# Substitutions in a minibinder against a Clostridium YopX protein domain-containing protein

Target sequence: MSRQIKFRAWHKNSNHMCQNVKTDLLERDYLIFMQYTELSDINGDNIYEGDIVYQTSKILSSEDINFTGEVKFYDGSWWIDNGINAIYLFNKYCENRIVGNRFEGLRY

Starting binder sequence: GPVDRAAVRRVARRLRRLARRQGYDASDLSDRFIDSLSDAELERLLENASNVYIYFMDNPEAGMAAAVRRVLAQ

Backbone model:
């Protein structure tokens, strides 16, 4: 089984999100790399580091589970982190929806 | 399998648009230039379009076709 190791990168000099950027470019200081989490959202879109994700419970009686934050990696895991609290990105009882990213802001 | 040429045309248009947004002309990434590339080379272009853009922005005076050739040489 092969891991899907891939990156996107924010190009600071042109304000452009570059997809599928190769690691031979890691040393360029005008690129900010974001790792693929190997997870997809409810729309089938790949979730990357720096995405802003809205997580909700699949169980209707759990309406308290409404959490939005930035996708970050630390402590051996992917988290949705809002700067105050954090929850695991992976949760089989929840759905994730990408609502933006830290460079381009929120989608509408 | 054979390369998706509609996808190649979309990528080429996107690369030219991105260059134009930054004040550069990338019309050397033409249909004629694309037609000169093999299916394998076009697949590599599709997979590495962002690297093409990044190389182009490093030296726009050399042109977009040169950035493509740099990616293909790797």
């Amino acid at each position: 089984m092969s891991r899907q190791i891939k990156f996107r990168a924010w190009h600071k000099n042109s304000n452009h999100m570059c997809q599928n950027v190769k690691t031979d470019l890691l040393e360029r200081d005008y690129l900010i790399f974001m790792q693929y989490t190997e997870l997809s959202d409810i729309n089938g879109d790949n979730i990357y580091e720096g995405d802003i994700v809205y997580q909700t419970s699949k169980i209707l009686s759990s309406e308290d589970i409404n959490f939005t934050g930035e996708v970050k990696f630390y402590d051996g895991s992917w988290w949705i982190d809002n700067g105050i609290n954090a929850i695991y990105l992976f949760n089989k009882y929840c759905e994730n929806r990408i609502v933006g990213n830290r460079f381009e802001g929120l989608r509408y | 399998g054979p390369v998706d040429r509609a996808a190649v045309r979309r990528v080429a248009r996107r690369l030219r648009r991105l260059a134009r947004r930054q004040g550069y002309d990338a019309s050397d990434l033409s249909d004629r230039f694309i037609d000169s590339l093999s299916d394998a080379e076009l697949e590599r272009l599709l997979e590495n379009a962002s690297n093409v853009y990044i190389y182009f922005m490093d030296n726009p005076e050399a042109g977009m076709a040169a950035a493509v050739r740099r990616v293909l040489a790797q």

All structures and changes in binding described here came from prediction, not measurement.

## Step 1: Q22S

In short, Q22S likely weakened binding relative to the starting design, the first baseline. In binder helix 1, Q22 had rested against target S14 and hydrogen-bonded to its backbone. Serine may have been too short to do so, although the variant could not be placed reliably. Q22 stayed.

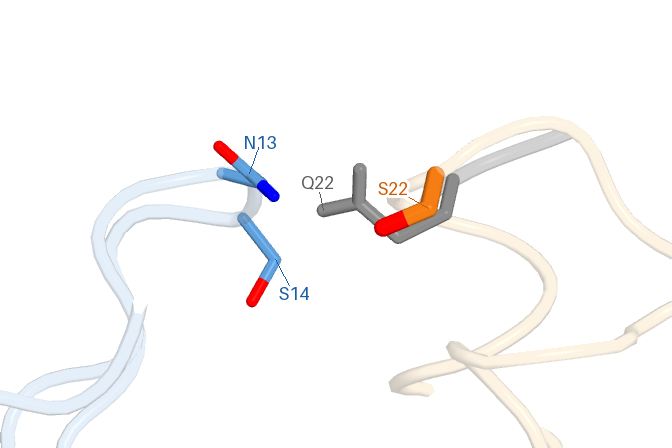
Q22S near target N13 and S14, with the old side chain gray, the new one orange and target residues blue. Dashes in these pictures mark polar contacts in a single prediction; a bond that most other predictions lack is treated as absent in the text.

## Step 2: I54M

With I54M, the binder was likely far looser than the baseline. I54, in binder helix 3, had nestled among target C18, V21, L25 and L31. No dependable arrangement emerged for methionine, suggesting that this hydrophobic patch suited a compact, branched side chain. I54 was retained.

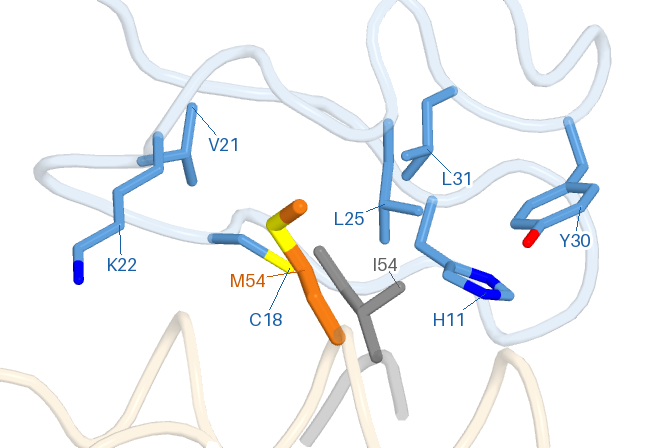
I54M among target residues including C18, V21, L25 and L31.

## Step 3: S50D

For binding the target, S50D presumably made the binder superior to the baseline. Aspartate kept serine's hydrogen bond from helix 3 to the target Q19 backbone, added one to target H16 and lay against target C18. Among other shifts, binder R14 also bonded to H16, while binder Q22 lost its hydrogen bond. A carboxylate plausibly suited the histidine ring, which can donate a hydrogen bond. This variant became the baseline.

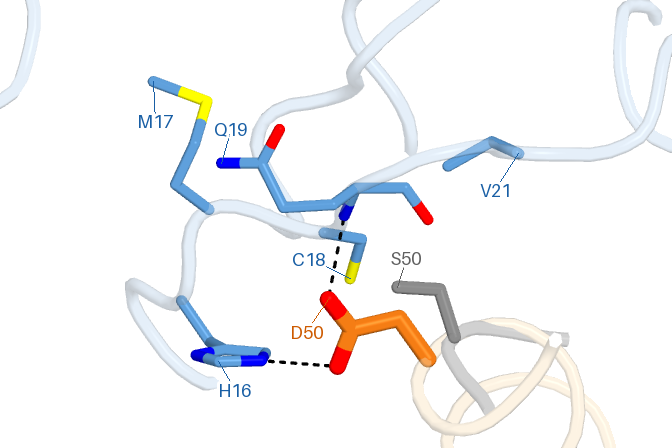
S50D beside target H16, C18 and Q19.

## Step 4: Y53F+R70E

Y53F+R70E left the predicted hold on the target tighter than the baseline's. Binder F53 gave up tyrosine's hydrogen bond to target S14 but still leaned on target S14 and H16. In binder helix 4, R70E removed a positive charge near target R28 without forming a lasting contact. Reduced repulsion may have helped, but neither substitution was tested alone. Both were carried forward.

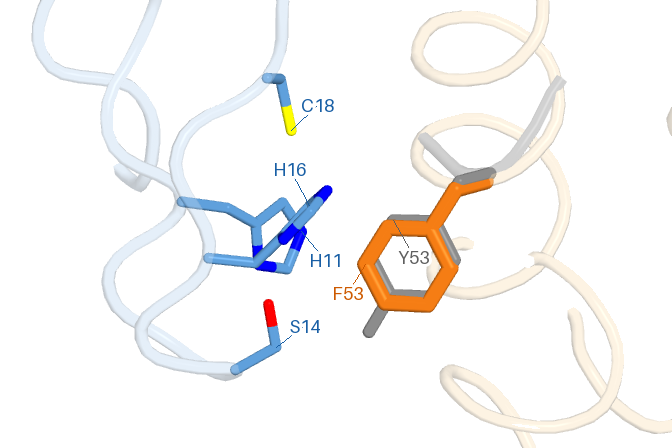
Y53F beside target H11, S14, H16 and C18.

## Step 5: D50N

Following D50N, the complex showed greatly impaired binding in the prediction. Binder D50 had engaged target H16, C18 and Q19, whereas the variant had no trustworthy placement. Asparagine is similar in size but neutral, so the charge probably mattered. D50 stayed.

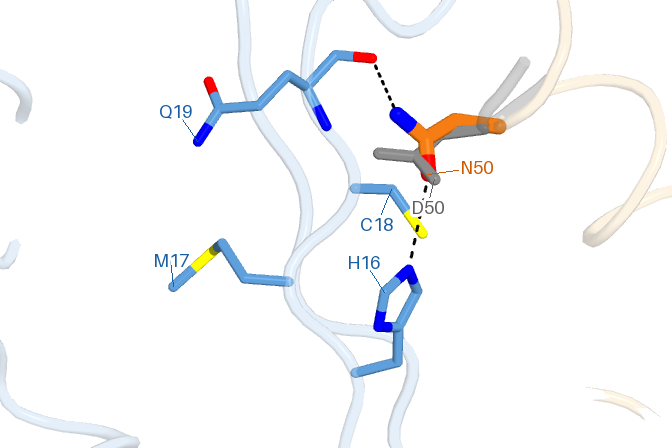
D50N beside target H16, C18 and Q19.

## Step 6: D58F

The D58F variant's predicted affinity sank far below the baseline. Binder D58 had formed a salt bridge with target R28 and a hydrogen bond with target Y30. Phenylalanine could form neither and only grazed both residues, which probably explained the loss. D58 was retained.

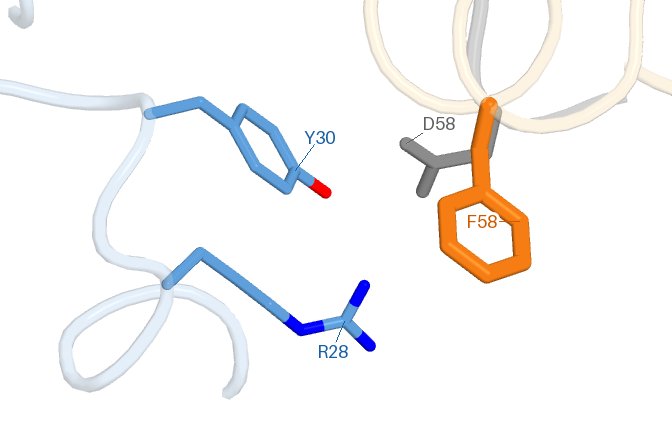
D58F beside target R28 and Y30.

## Step 7: M57F+V71A

Put briefly, M57F+V71A likely meant worse binding. Binder F57 kept methionine's contact with target H11 and reached target N13, while the backbone of binder A71, in helix 4, bonded to target K22, which valine had only brushed. Binder F53 shifted from target H16 to H11. These contacts did not clearly explain the decline, and the pair was dropped.

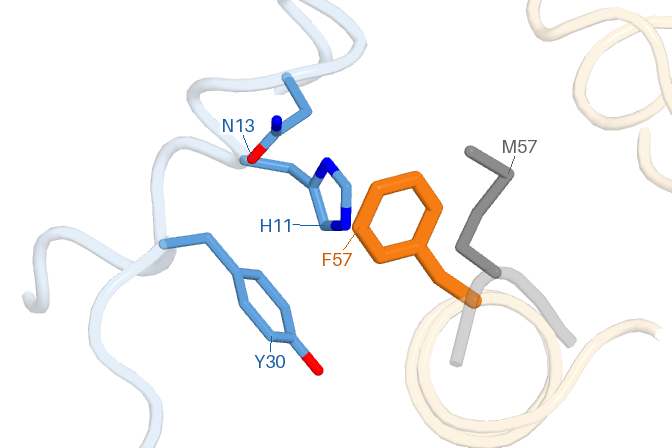
M57F beside target H11, N13 and Y30.

## Step 8: D50Y

D50Y gave a binder that was likely much looser than the baseline. No reliable complex emerged. Tyrosine lacked aspartate's charge and may also have been too bulky for the site beside target H16, C18 and Q19. The baseline stood.

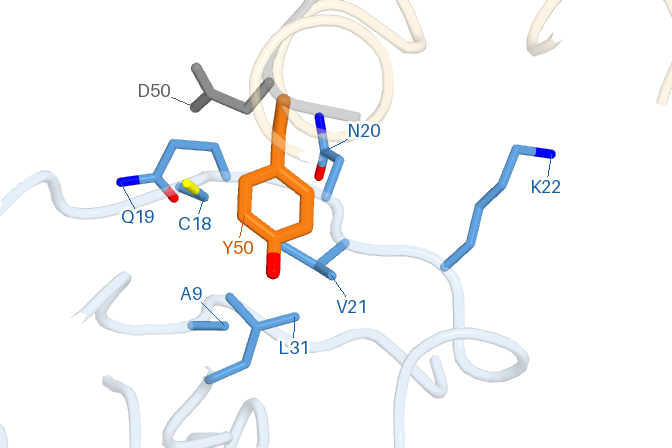
D50Y laid onto the earlier design's pose, near target C18, Q19, N20 and V21.

## Step 9: Y55N

In predicted binding, Y55N put the binder about on par with the baseline. Binder Y55 had lain against target L25, and asparagine made no persistent contact. The ring therefore seemed to contribute little. With no gain, Y55 stayed.

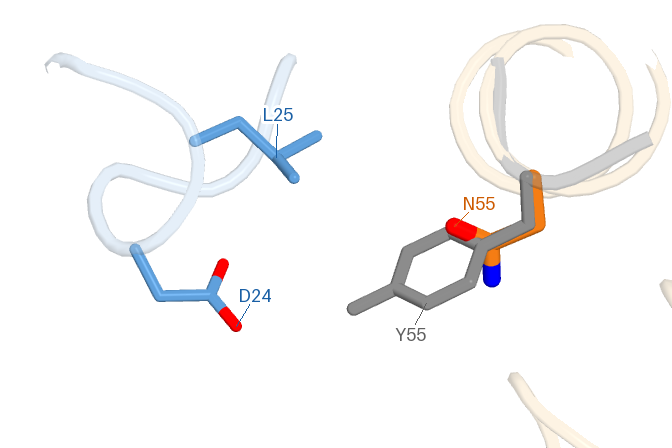
Y55N beside target D24 and L25.

## Step 10: N51L

N51L left the modelled grip far looser than the baseline's. Binder N51 had hydrogen-bonded to the backbone of target N20 and K22 and pressed against target V21 and K22. Leucine merely skimmed target L25, and binder I54 and Y55 also lost packing. The exposed target backbone apparently needed a polar partner, and N51 was kept.

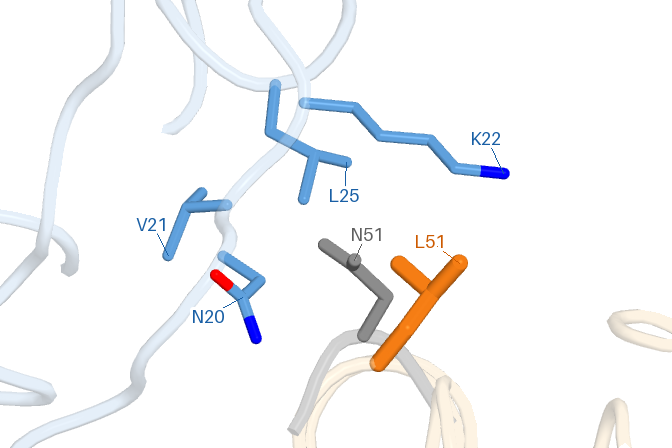
N51L beside target N20, V21, K22 and L25.

## Step 11: D50S+F53Y

After D50S+F53Y, computed binding was severely impaired. Binder Y53 regained its hydrogen bond to target S14 and its contacts with target H11 and C18, but binder positions 50 and 14 both lost their bonds to target H16. The restored tyrosine contacts apparently could not compensate, and both reversions were discarded.

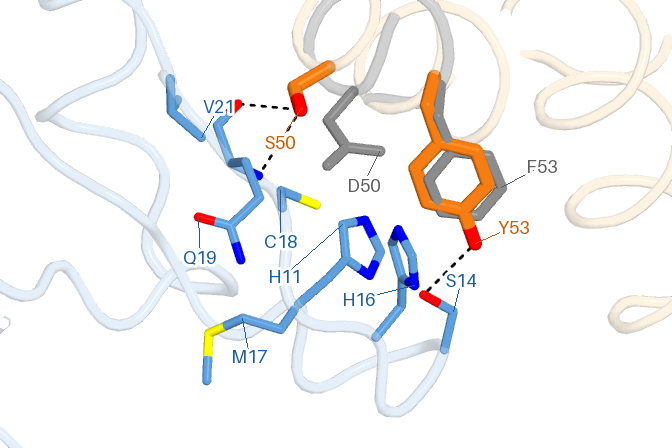
D50S+F53Y near target H11, S14, H16, C18 and Q19.

## Step 12: D50S

The D50S variant's expected affinity fell far below the baseline. Binder S50 still touched target C18 and bonded to the target Q19 backbone, but lacked the bond to target H16. This substitution alone thus sufficed for a large loss, pointing to the aspartate–histidine pairing. D50 remained.

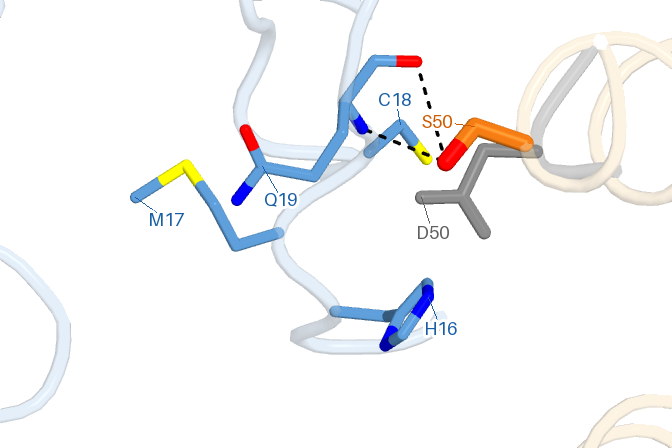
D50S beside target H16, C18 and Q19.

## Step 13: E47K+D50N

The verdict on E47K+D50N was likely much worse binding. Binder E47 had scarcely met target N20, whereas binder D50 had bonded to target H16 and Q19. The variant could not be positioned with confidence. D50N had already been very costly alone, so the effect of E47K remained unknown. Neither was kept.

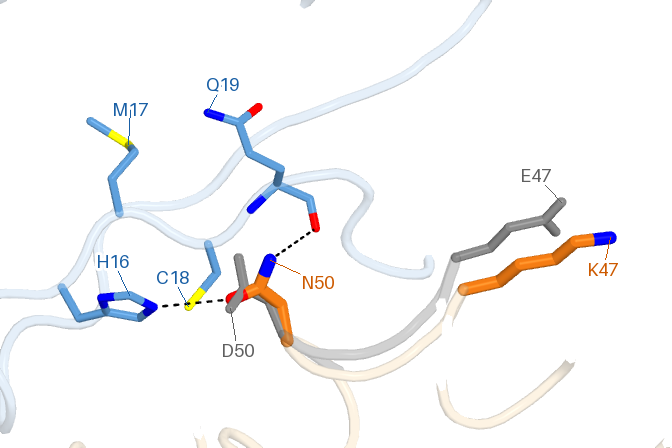
E47K+D50N with target H16, M17, C18 and Q19.

## Step 14: N48S+M57E

With N48S+M57E, the binder was likely far looser than the baseline. Binder position 48 lost its glancing contact with target K22, E57 replaced methionine's packing against target H11 with a hydrogen bond, and binder F53 slipped off target H16. A charge may have been costly in place of a nonpolar contact, but the substitutions were not separated. Both were dropped.

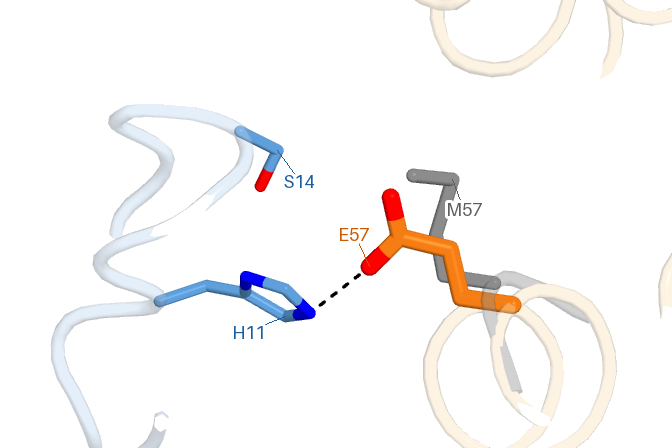
M57E beside target H11 and S14.

## Step 15: N51D

As a partner for the target, the N51D variant was predicted to be far inferior to the baseline. Binder D51 lost the bonds to the backbone of target N20 and K22, although binder N48 gained one to K22. Like leucine, aspartate lacks a side-chain hydrogen-bond donor, suggesting that the site needed asparagine's amide rather than polarity alone. N51 stayed.

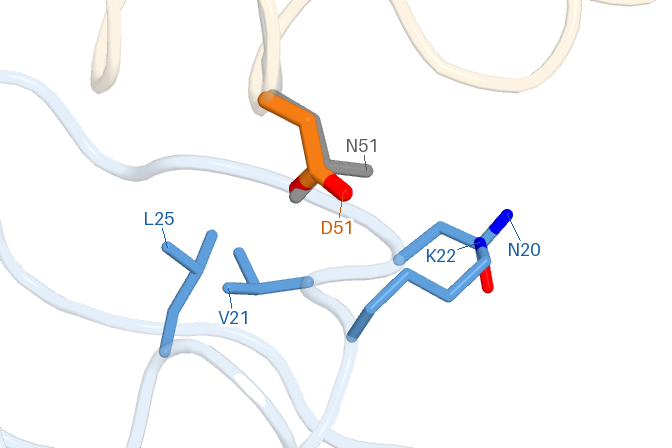
N51D beside target N20, V21, K22 and L25.

## Step 16: N48Y

N48Y tightened the predicted hold relative to the baseline. Where binder N48 had hardly reached target K22, tyrosine extended from helix 3 to lie against target N20 and K22. The backbone of binder E47 also bonded to N20. The broader contact plausibly outweighed binder N51's lost packing against K22 and the approach of positively charged binder R44 to that lysine. This variant became the baseline.

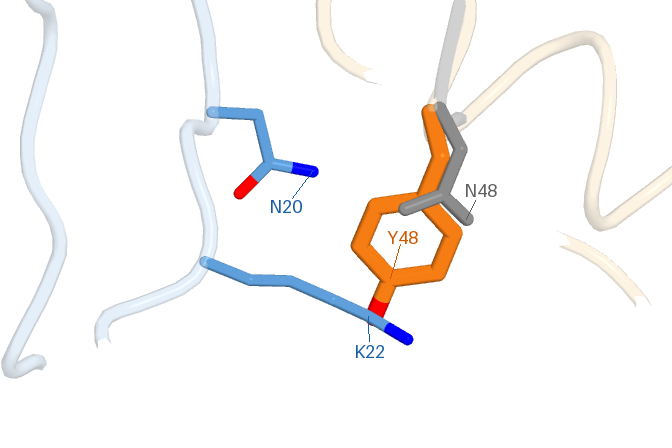
N48Y beside target N20 and K22.

## Step 17: L18Q

Following L18Q, the modelled complex showed impaired binding. In binder helix 1, L18 had rested against target H16, and glutamine hydrogen-bonded to it instead. With binder D50 already supplying a polar partner, the histidine may have been better served by nonpolar cover. L18 was retained.

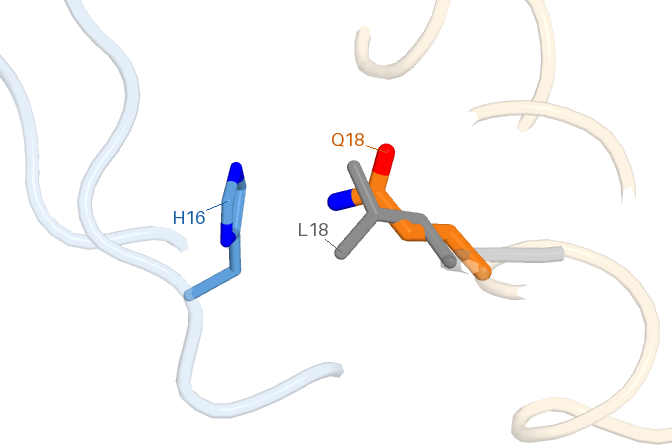
L18Q beside target H16.

## Step 18: E47D+Y55F

The E47D+Y55F variant's predicted affinity stayed about level with the baseline. Binder position 47 bonded to target N20 through its own backbone, so shortening the side chain preserved the bond. Binder F55 settled against target L25, which tyrosine had only brushed in this baseline, without evident benefit. Neither substitution was adopted.

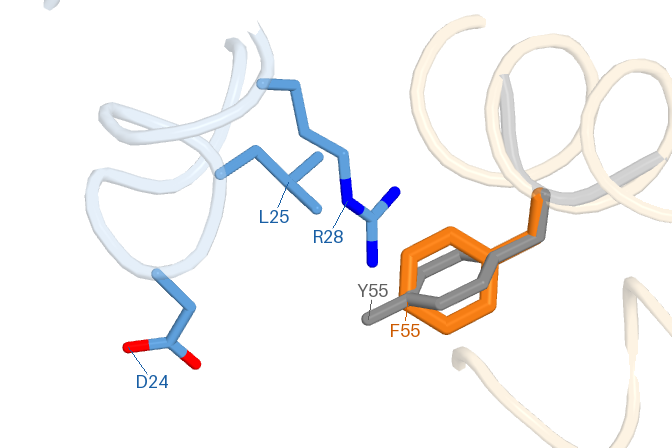
Y55F beside target D24, L25 and R28.

## The final design: N48Y+S50D+Y53F+R70E

The best design came from step 16 and was predicted to bind far better than the starting binder.

Final sequence: GPVDRAAVRRVARRLRRLARRQGYDASDLSDRFIDSLSDAELERLLEYADNVFIYFMDNPEAGMAAAVREVLAQ

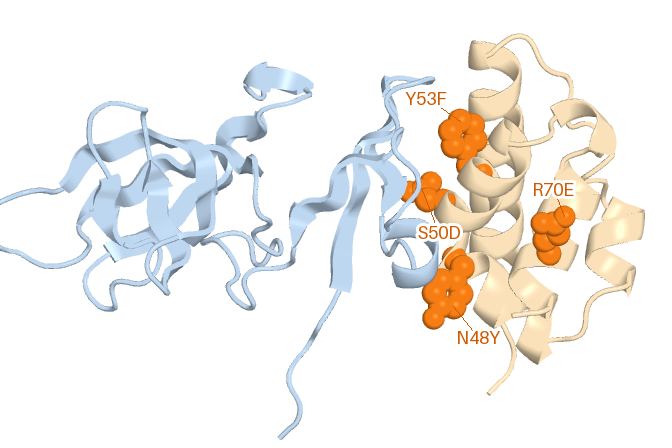
The final complex, with the target pale blue, the binder pale orange and side chains that differ from the start as orange spheres.

The predictions favored an interface carried by binder helix 3: aspartate at 50 for target H16 and Q19, asparagine at 51 for the backbone of target N20 and K22, branched isoleucine at 54 for the hydrophobic patch, and aspartate at 58 for target R28 and Y30. Tyrosine at 48 added useful packing. From helix 1, they favored leucine at 18 against target H16 and glutamine at 22 against target S14. Support for binder F53, M57 and E70 was less direct because those positions changed only in pairs, while position 55 tolerated both replacements tried.

The predictions disfavored removing the binder's charges at 50 or 58, replacing the amide at 51, and putting flexible methionine at 54. Trading nonpolar packing against a target histidine for a hydrogen bond also fared poorly, alone at binder position 18 and as part of a pair at 57.